# Questions put to a binder of RPABC3

The target is DNA-directed RNA polymerases I, II, and III subunit RPABC3, from Hypocreomycetidae.

Target sequence: MSGAGSGDATLFEESFTVTEYDQSKYDRVARISCTSSDSQTVMTLDINIELFPCSVSDTLHVVLTTTLSPDGSKEDDKGWRDVGKAGDAPATLADLYDYVCYGKIYKFEETFDGNTINAYVSFGGLLMALQGPVKKLTPLRVDNVYLLVKR

Starting design of the binder: RRYKIESDEEFQEALKKQAEMLRSGDFDHDERRELYLRISDFLRSQGFSEYQAQIILAILISDGVYPSYEELFEYFNR

Computed backbone of the complex, before any changes:
């Protein structure tokens, strides 16, 4: 209820602390492991570190949404047409964050204890895994999401 | 020597390959990450910032939208 106009578009929002960082396999991509502030959610994320440099102990604000519209409205499939335009483009959520991806949720599974969900997302080949409470992750039962990250 | 995308034809083929792998379920994570980096490099070489390239790449693969390089180029270079 507190997330009125944006609640319908925002599927997940948490603060994470980076606990591990591994760049051994790729030049411009690191795999980071993170734990949410309440310790209930863990995240593994392949991240483009040229766009978003980060280090162990950094705090990241992470959002998954179905639209980039600031008010959460959904109209059509033209969102990508406005991204990256200089000056005249309508403001989008991408303008408020430091790192933006779009991807497909390709696996969504319940863990053994029944109280936890694993959700897996591919952002053009950069992978994200979330494990956390059913209450927090059930809204991710969708096909596609935007990832928005800022510090 | 490593392959890189140097033409609009190679760019469009790379986008289509990324999208086909995801849509078909034939999902090779290493190959997708390699293509991600090569597509990003190409967009950067065409004058897009790294930020623009990341957003463009993330969005273009979404709902199977695969514009030709010419369409993308005209849109961003009006």
């Amino acid at each position: 209820m507190s997330g009125a106009g944006s609640g319908d578009a925002t599927l997940f929002e948490e603060s994470f602390t980076v606990t591990e960082y591994d760049q051994s396999k790729y030049d411009r991509v690191a795999r980071i492991s993170c734990t949410s502030s309440d310790s209930q959610t863990v995240m593994t994320l392949d991240i483009n570190i040229e766009l978003f440099p980060c280090s162990v102990s950094d705090t990241l604000h992470v959002v998954l949404t179905t639209t980039l519209s600031p008010d959460g409205s959904k109209e059509d499939d033209k969102g990508w047409r406005d991204v990256g335009k200089a000056g005249d483009a309508p403001a989008t959520l991408a303008d408020l964050y430091d790192y933006v991806c779009y991807g497909k949720i390709y696996k969504f599974e319940e863990t053994f204890d029944g109280n936890t969900i694993n959700a897996y997302v591919s952002f053009g080949g950069l992978l994200m895994a979330l494990q956390g409470p059913v209450k927090k992750l059930t809204p991710l039962r969708v096909d596609n999401v935007y990832l928005l990250v800022k510090r | 020597r490593r392959y890189k995308i140097e033409s609009d034809e190679e760019f469009q083929e790379a986008l289509k390959k990324q999208a086909e792998m995801l849509r078909s379920g034939d999902f090779d994570h290493d190959e997708r990450r390699e293509l991600y980096l090569r597509i990003s490099d190409f967009l950067r070489s065409q004058g897009f910032s790294e930020y623009q390239a990341q957003i463009i790449l993330a969005i273009l693969i979404s709902d199977g939208v695969y514009p030709s390089y010419e369409e993308l180029f005209e849109y961003f270079n009006r």

Every structure and every effect on binding described here is computed; none has been measured.

## 1. Gln54Trp and Ala58Leu

What happens when two positions on the binder's helix 3 both receive larger, greasier side chains? The starting design is the first reference. In it, Gln54 packs against the target's Leu51 and Tyr99 and hydrogen-bonds to Tyr99, while the small Ala58 sits against the target's Cys101 and Tyr102.

The pair is predicted to be harmful, and the reference stays. The model finds no placement it trusts for this mutant, so there are no new contacts to read. Perhaps the added bulk does not fit where the helix already lies close to the target, but the two substitutions cannot be told apart.

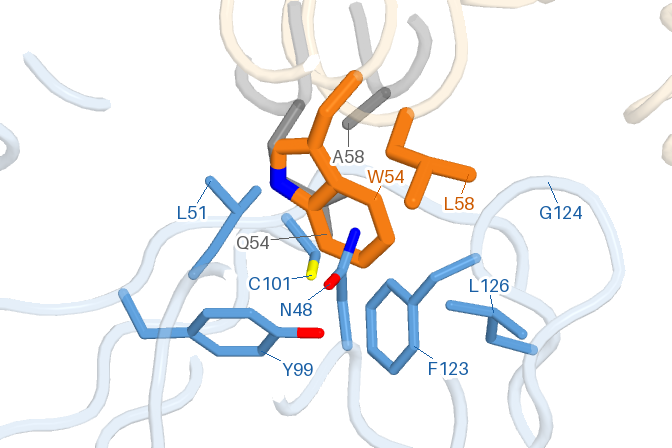
Close-up of Gln54Trp and Ala58Leu with the target's Asn48, Leu51, Tyr99, Cys101, Phe123, Gly124 and Leu126; old side chains are gray, new ones orange and target residues blue. In every panel, a dashed line is a polar contact in that particular model; only those that persist from model to model count as bonds in the text.

## 2. Tyr75Phe

How much does one hydroxyl matter? Tyr75, on helix 4, packs on the target's Arg81 and Lys85, and its side chain hydrogen-bonds to the backbone of Arg81 and Asp82. Phenylalanine keeps the ring and drops the hydroxyl.

The substitution is predicted to be harmless, no better and no worse, so the reference is unchanged. Phe75 still packs on Arg81, but the hydrogen bonds are gone. Elsewhere, the binder's Leu22 and Tyr51 pick up packing contacts. The likely reading is that the ring supplies most of what this position offers.

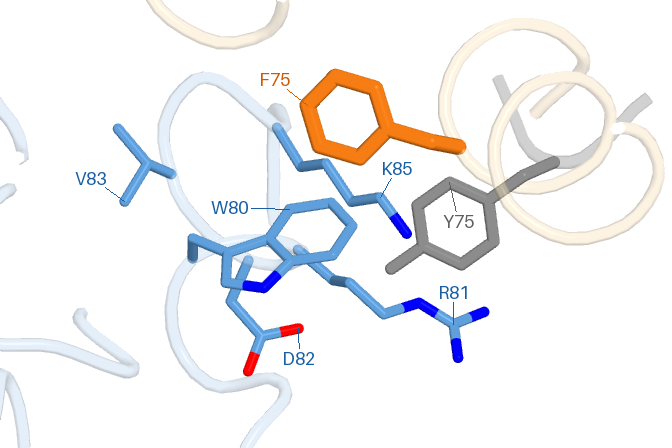
Close-up of Tyr75Phe beside the target's Trp80, Arg81, Asp82, Val83 and Lys85.

## 3. Asp30Tyr, Tyr36Leu and Ile59Val

Can three positions change at once? On helix 2, Asp30 only grazes the target's Tyr26, while Tyr36 packs on Leu126 and hydrogen-bonds to Asn48. On helix 3, Ile59 packs on the target's Trp80 and Val83.

This mutant is predicted to be harmful and is not carried forward. Again no trustworthy placement emerges. Leucine cannot make Tyr36's side-chain hydrogen bond, which may contribute, but nothing here separates the three substitutions.

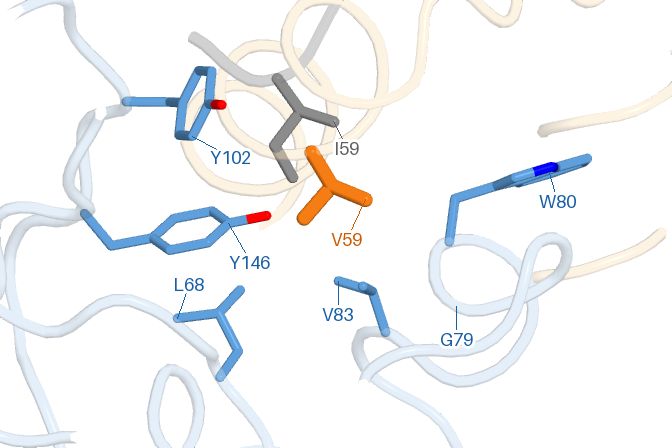
Close-up of Ile59Val with the target's Leu68, Gly79, Trp80, Val83, Tyr102 and Tyr146.

## 4. Phe76Asn

Does the binder need an aromatic ring near its tail? Phe76, on helix 4, packs on the target's Val83 and Gly84. Asparagine is smaller and polar.

The answer is a shrug: the substitution is predicted to be harmless, and the reference stands. Asn76 has only marginal contact with Gly84, and the whole binder shifts somewhat. Leu22 loses its packing on the target's Lys104, yet the binder's Asp63 gains a salt bridge with the target's Arg81. Such gains may offset the losses.

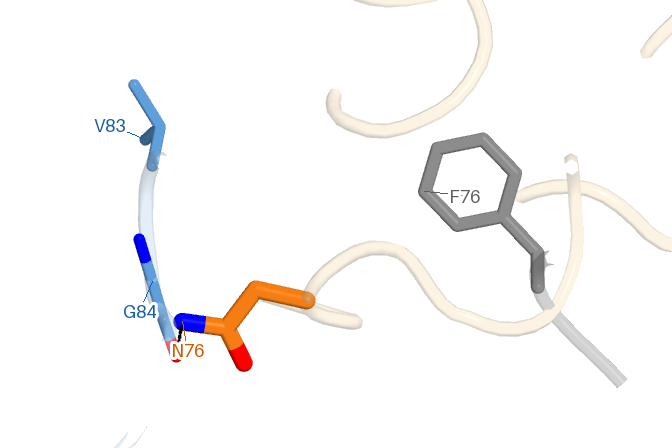
Close-up of Phe76Asn near the target's Val83 and Gly84, with the old binder laid onto the new pose.

## 5. Tyr36Arg and Asp63Leu

What if Tyr36 becomes a long, positively charged residue while Asp63 becomes greasy? In the reference, Tyr36 packs on the target's Leu126 and hydrogen-bonds to Asn48. Asp63, on helix 3, lies at the edge of contact with the target's Tyr102.

Together these changes are predicted to be harmful, so the reference remains. The model offers no reliable placement. Arginine lacks the aromatic ring that rested on Leu126, a plausible part of the trouble, though Asp63Leu may share the blame.

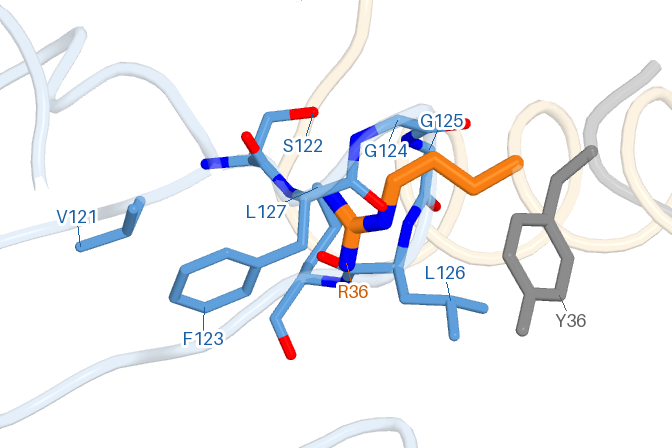
Close-up of Tyr36Arg with the target's Val121, Ser122, Phe123, Gly124, Gly125, Leu126 and Leu127, the variant laid onto the earlier design's pose.

## 6. Arg32Ile

Should a charged residue on helix 2 give way to an aliphatic one? Arg32 sits near the target's Ser122, Gly124 and Gly125 but makes little real contact with any of them.

This single substitution is predicted to be very helpful, a large gain, and the Ile32 mutant becomes the new reference. Ile32 packs on the target's Gly125 and Leu127. Gln18 also gains a hydrogen bond to the backbone of Gly125, while Ile59 gives up its packing on Trp80. An uncharged, greasy side chain probably suits the surface around Leu127 better than arginine does.

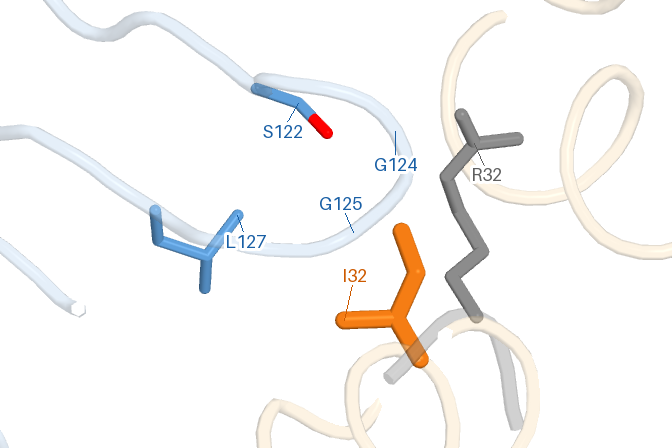
Close-up of Arg32Ile with the target's Ser122, Gly124, Gly125 and Leu127.

## 7. Ile55Met and Leu57Ile

Can reshaping greasy side chains matter when their character stays the same? In the new reference, Ile55 on helix 3 packs on the target's Cys101, and Leu57 packs on Gly124.

The pair is predicted to be helpful, and this mutant becomes the reference. Met55 now reaches the target's Val83, Cys101 and Tyr102, while Ile57 keeps the contact with Gly124. Gln54 exchanges a hydrogen bond to the backbone of Val100 for one to Asn48. Methionine's longer, flexible chain may explain the wider contact, but the gain belongs to the pair.

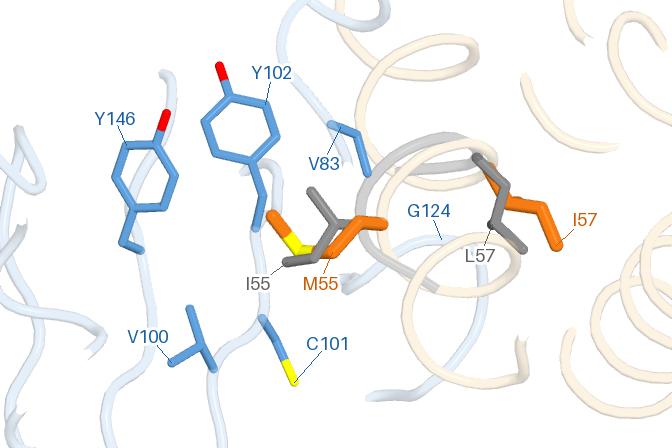
Close-up of Ile55Met and Leu57Ile with the target's Val83, Val100, Cys101, Tyr102, Gly124 and Tyr146.

## 8. Leu22Thr, Ile32Tyr and Tyr51Ile

If a greasy residue at position 32 is good, is a large aromatic better? Here Ile32, which packs on the target's Gly125 and Leu127, becomes tyrosine. Leu22, packed on the target's Lys104, Tyr106 and Ser122, becomes threonine, and Tyr51, packed on the target's Leu51, becomes isoleucine.

The trio is predicted to be harmful, and the reference holds. Tyr32 actually adds packing and a hydrogen bond with Ser122, while Ile51 still packs on Leu51. Thr22, however, has only faint contact with its old neighbors, as might be expected of a smaller, more polar side chain. That loss is a candidate cause, not a proven one.

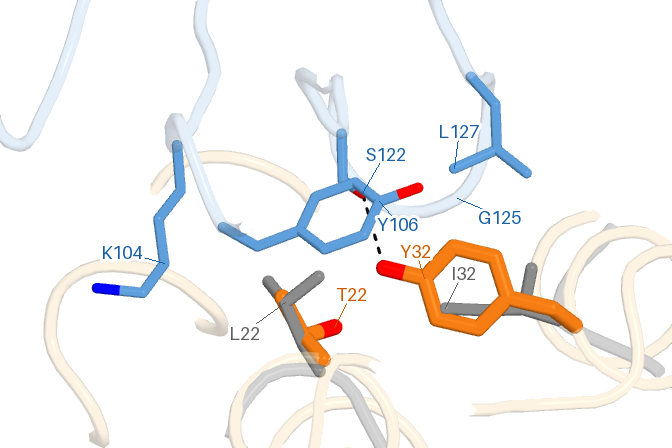
Close-up of Ile32Tyr and Leu22Thr with the target's Lys104, Tyr106, Ser122, Gly125 and Leu127.

## 9. Ile59Leu and Tyr75Trp

Will the region around the target's Trp80 accept other side chains? Ile59 packs on the target's Gly79, Trp80 and Tyr102, and Tyr75 packs on Trp80, Arg81 and Lys85.

Both changes together are predicted to be harmless, leaving the reference in place. Leu59 keeps Trp80 and Tyr102, and Trp75 keeps Arg81. Each new residue resembles the old one, greasy for greasy and aromatic for aromatic, which probably explains the small effect.

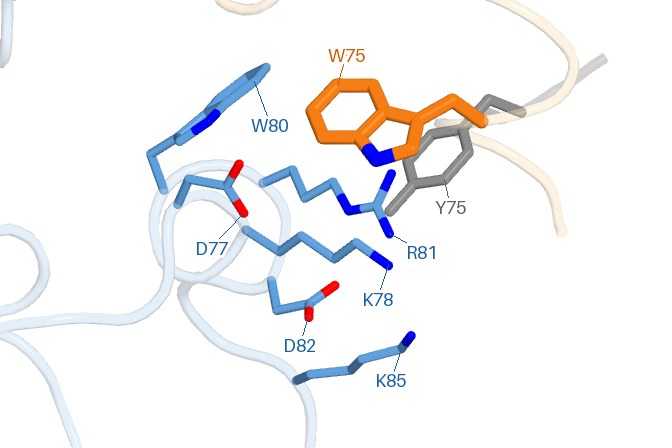
Close-up of Tyr75Trp with the target's Asp77, Lys78, Trp80, Arg81, Asp82 and Lys85.

## 10. Glu20Asp

What does a change do where the binder does not touch the target? Glu20, on helix 1, has no lasting contact with it, and aspartate is the same charge on a shorter chain.

As one might guess, the substitution is predicted to be harmless, and the reference does not move. Asp20 makes no lasting contact either. With charge preserved and no partner to lose, there is little here to alter binding.

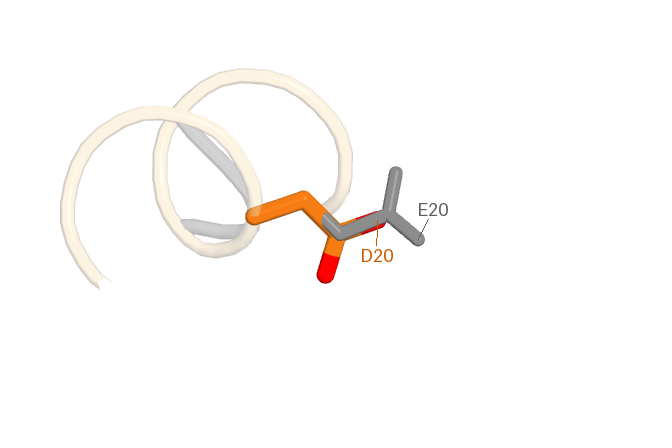
Close-up of Glu20Asp, where no target residue is close enough to be drawn.

## 11. Arg44Lys and Ile59Glu

Can a greasy contact be traded for a charged one? Ile59 packs on the target's Gly79, Trp80 and Tyr102. On helix 2, Arg44 forms a salt bridge with the target's Glu50, although it also lies near the like-charged Arg28.

The combination is predicted to be harmless, neither gain nor loss, so the reference is kept. Glu59 hydrogen-bonds to the target's Trp80, forms a salt bridge with Arg81 and packs on Lys78. Lys44 no longer shows the salt bridge with Glu50. The new charge pairing at 59 may compensate for what is lost.

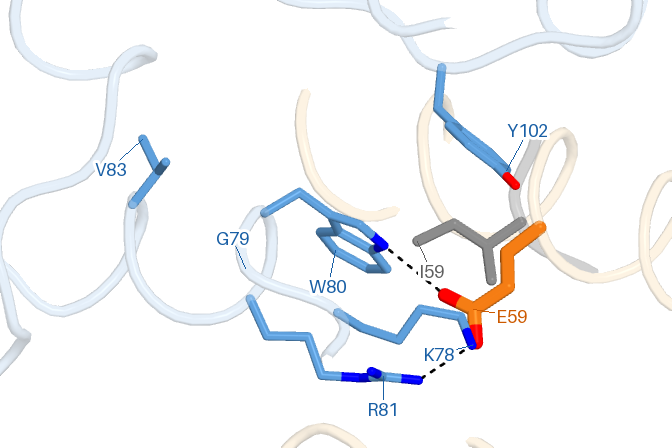
Close-up of Ile59Glu with the target's Lys78, Gly79, Trp80, Arg81, Val83 and Tyr102.

## 12. Ser40Val and Glu71Leu

Is a small polar residue on helix 2 earning its place? Ser40 hydrogen-bonds to the target's Arg28. Glu71, on helix 4, has slight contact with the target's Trp80. Both become aliphatic.

The pair is predicted to be harmful, and the reference survives. Val40 scarcely meets Arg28, and Leu71 has no lasting contact. Valine cannot form a side-chain hydrogen bond, so the lost link to Arg28 may matter, though Glu71Leu is not cleared.

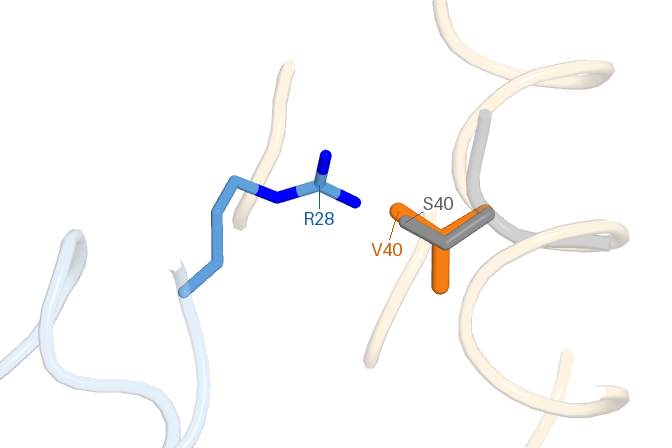
Close-up of Ser40Val beside the target's Arg28.

## 13. Phe27Tyr, Tyr51Met and Phe76Met

What follows when one aromatic gains a hydroxyl and two others become methionine? Phe27, in a loop, packs on the target's Tyr106 and Leu127. Tyr51 packs on the target's Leu51, and Phe76 lies just within reach of Trp80 and Val83.

The outcome is predicted to be harmful, and the reference carries on. Tyr27 gains a hydrogen bond to Tyr106 but loses Leu127. Met51 still packs on Leu51, and Met76 packs on Trp80. The binder's Tyr36 also loses its hydrogen bond to Asn48. With gains and losses mixed, the contacts do not settle which substitution hurts.

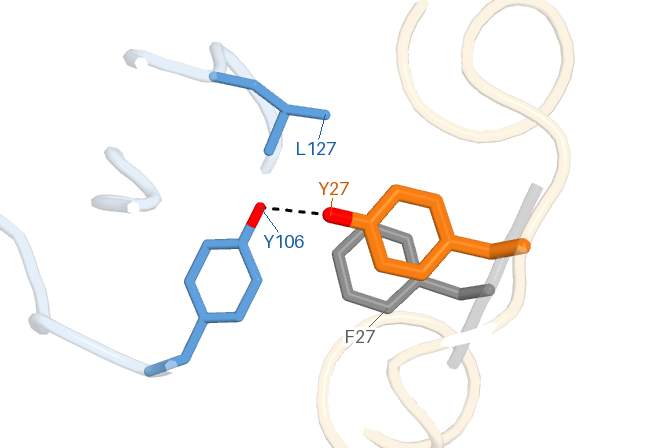
Close-up of Phe27Tyr with the target's Tyr106 and Leu127.

## 14. Leu37Val

How closely must a greasy residue on helix 2 fit? Leu37 packs on the target's Tyr26, Arg28 and Val29. Valine is similar but smaller.

The substitution is predicted to be harmless, and the reference is retained. Val37 packs only on Tyr26, yet the binder's Tyr36 now packs on Val29 and Glu34 hydrogen-bonds to Tyr26. Those neighbors may make up for the smaller side chain.

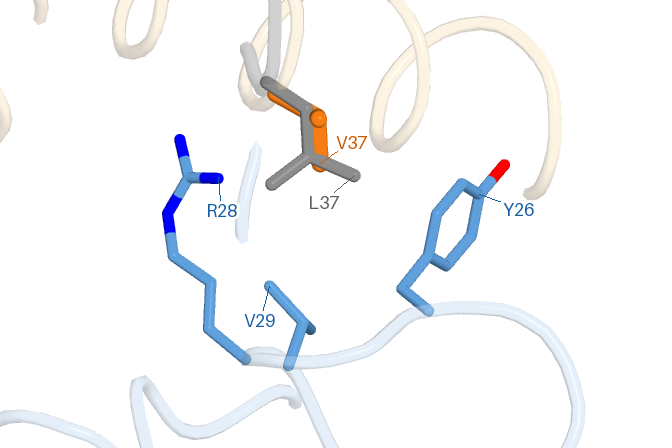
Close-up of Leu37Val with the target's Tyr26, Arg28 and Val29.

## 15. Arg44Lys, Tyr51Phe and Gln54Asp

Can Gln54 become a shorter, charged residue? It hydrogen-bonds to the target's Asn48 and Tyr99. Alongside it, Arg44, in its salt bridge with the target's Glu50, becomes lysine, and Tyr51, packed on the target's Leu51, becomes phenylalanine.

This mutant is predicted to be harmful, so the reference stays. Asp54 packs on Leu51 but loses both hydrogen bonds, and Lys44 loses its salt bridge. Phe51 packs on Val83 and Val100. Arg44Lys was already part of a harmless pair, which draws suspicion toward a negative charge at position 54, without proving it.

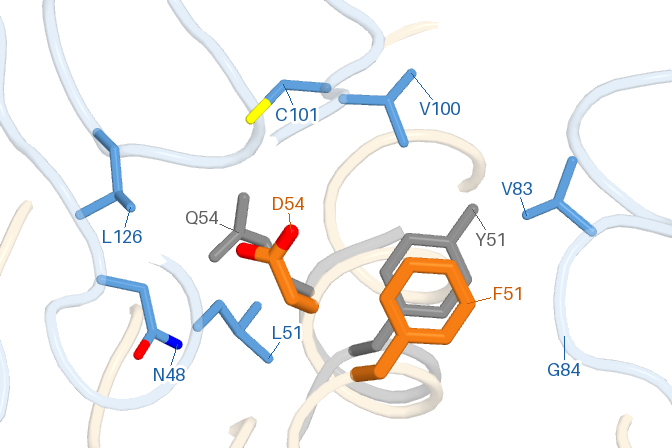
Close-up of Gln54Asp and Tyr51Phe with the target's Asn48, Leu51, Val83, Gly84, Val100, Cys101 and Leu126.

## 16. Glu50Ile and Ile56Leu

Would the start of helix 3 do better with a greasy residue? The binder's Glu50 forms a salt bridge with the target's Arg28 and hydrogen-bonds to Asn48, despite sitting near the target's own Glu50. Ile56 packs on the target's Val83.

The two changes are predicted to be harmful, and the reference is not replaced. Ile50 keeps packing on the target's Glu50 and Leu51 but has no charge to offer Arg28. Leu56 keeps Val83 and adds Trp80. The lost polar contacts at 50 are the likelier cause, though the pair was never split.

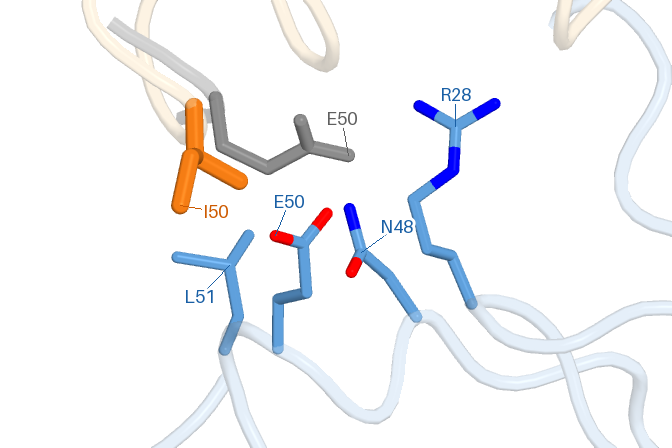
Close-up of Glu50Ile with the target's Arg28, Asn48, Glu50 and Leu51.

## 17. Leu60Tyr

Could an aromatic ring serve better against the target's Trp80? Leu60, on helix 3, packs on that tryptophan, and here it alone is changed.

The substitution is predicted to be harmful, and the reference persists. Tyr60 makes no lasting contact with the target, even though Tyr51 and Met55 gain packing nearby. Tyrosine is larger and more polar than leucine, and probably does not fit the space leucine fills.

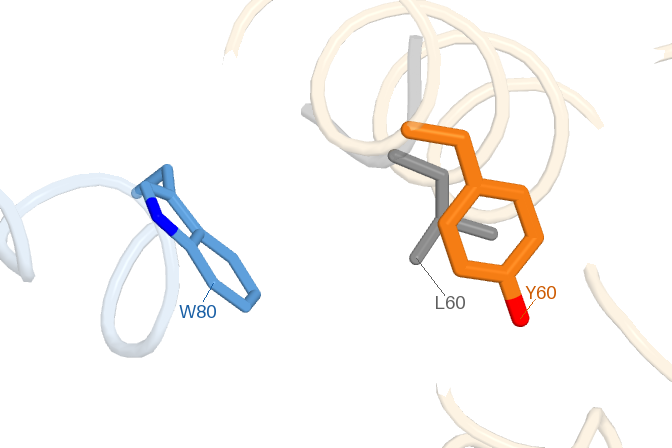
Close-up of Leu60Tyr beside the target's Trp80.

## 18. Leu37Glu, Tyr51Phe and Gln54Leu

What if Gln54 turns greasy instead of charged? It starts with hydrogen bonds to the target's Asn48 and Tyr99. Leu37, packed on the target's Tyr26, Arg28 and Val29, becomes glutamate, and Tyr51, on the target's Leu51, becomes phenylalanine.

The trio is predicted to be harmless, and the reference does not change. Leu54 packs on Cys101 and Leu126, Phe51 on Leu51, Val83 and Val100. Glu37 hydrogen-bonds to the backbone of Asp27 and Arg28. New packing may pay for the lost hydrogen bonds at 54, so those bonds alone need not explain the earlier failure with aspartate.

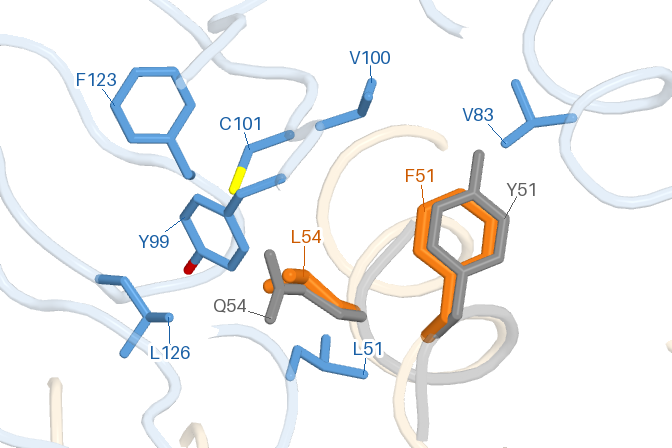
Close-up of Gln54Leu and Tyr51Phe with the target's Leu51, Val83, Tyr99, Val100, Cys101, Phe123 and Leu126.

## 19. Asp8Glu, Ile56Gly and Ile59Glu

Does Glu59 fare differently in other company? Ile59 packs on the target's Gly79, Trp80 and Tyr102, and Ile56 packs on Val83. Asp8, on helix 1, has no lasting contact with the target. Glycine at 56 removes a whole side chain.

The three together are predicted to be helpful, and this mutant becomes the reference. Glu59 forms a salt bridge with Arg81, hydrogen-bonds to Trp80 and packs on Trp80 and Tyr102. Gly56 retains only a trace of contact, with Trp80, and Glu8 has none. The opposite charges of Glu59 and Arg81 offer a likely reason, but Glu59 was merely harmless alongside Arg44Lys, so the credit stays shared.

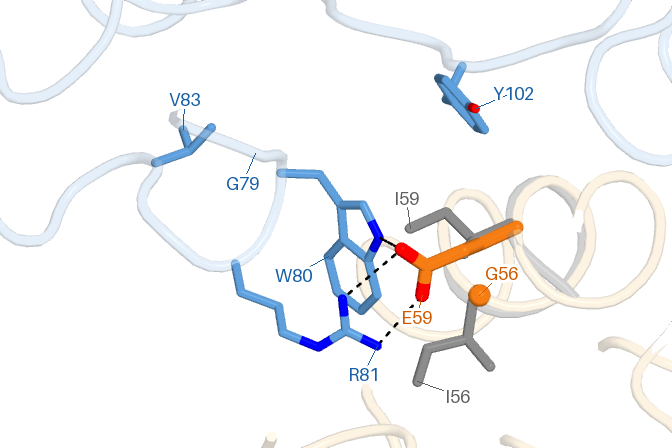
Close-up of Ile59Glu and Ile56Gly with the target's Gly79, Trp80, Arg81, Val83 and Tyr102.

## What this target wants from a binder

The last mutant is the overall best, and is predicted to bind far better than the starting design. It carries Asp8Glu, Arg32Ile, Ile55Met, Ile56Gly, Leu57Ile and Ile59Glu.

Final design: RRYKIESEEEFQEALKKQAEMLRSGDFDHDEIRELYLRISDFLRSQGFSEYQAQMGIAELISDGVYPSYEELFEYFNR

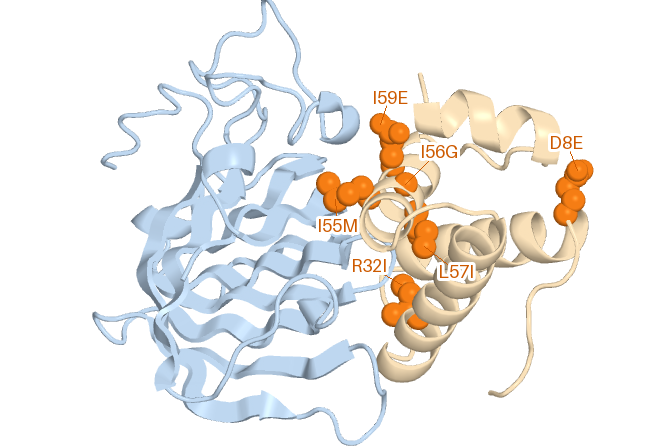
The whole final complex, with the target pale blue, the binder pale orange, and the side chains that differ from the start shown as orange spheres.

Helices 2 and 3 of the binder carry most of the modelled interface. The clearest lesson is at position 32: facing the target's Gly125 and Leu127, the predictions favor isoleucine over arginine, and tyrosine appeared only in a harmful set. Position 60 also has a clean test, favoring leucine over tyrosine against Trp80. Methionine at 55 and isoleucine at 57 are favored as a pair.

Polar residues matter around this greasy core. Ser40 and Glu50 meet the target's Arg28 and Asn48, and the mutants that made either one aliphatic were predicted to be harmful, though each also carried another change. Arg33 and Asp41 form salt bridges with the target's Asp46 and Arg28 in the final model, but were never varied. At 59, isoleucine, leucine and glutamate all appear in acceptable designs, with glutamate in the best one, where it can pair with Arg81.

Tyr36 looks worth keeping: leucine and arginine there both belonged to harmful sets. At 54, glutamine is retained and leucine was tolerated in a set, while tryptophan and aspartate appeared only in harmful ones. Leu22 likewise seems best left large and greasy, though its change to threonine was never tested alone.

Other places are forgiving. Position 37 accepted valine alone and glutamate in a set, position 75 accepted phenylalanine alone and tryptophan in a pair, and Glu20 touches nothing. Position 76 accepted asparagine alone, although methionine there was part of a harmful set.

For this target, then, the predictions favor compact aliphatic side chains near Leu127 and Trp80, and polar or charged partners for Arg28, Asn48 and Arg81. They advise against a bulky ring at position 60, and more tentatively against extra bulk or negative charge at position 54. Whether any of these designs truly binds remains unknown.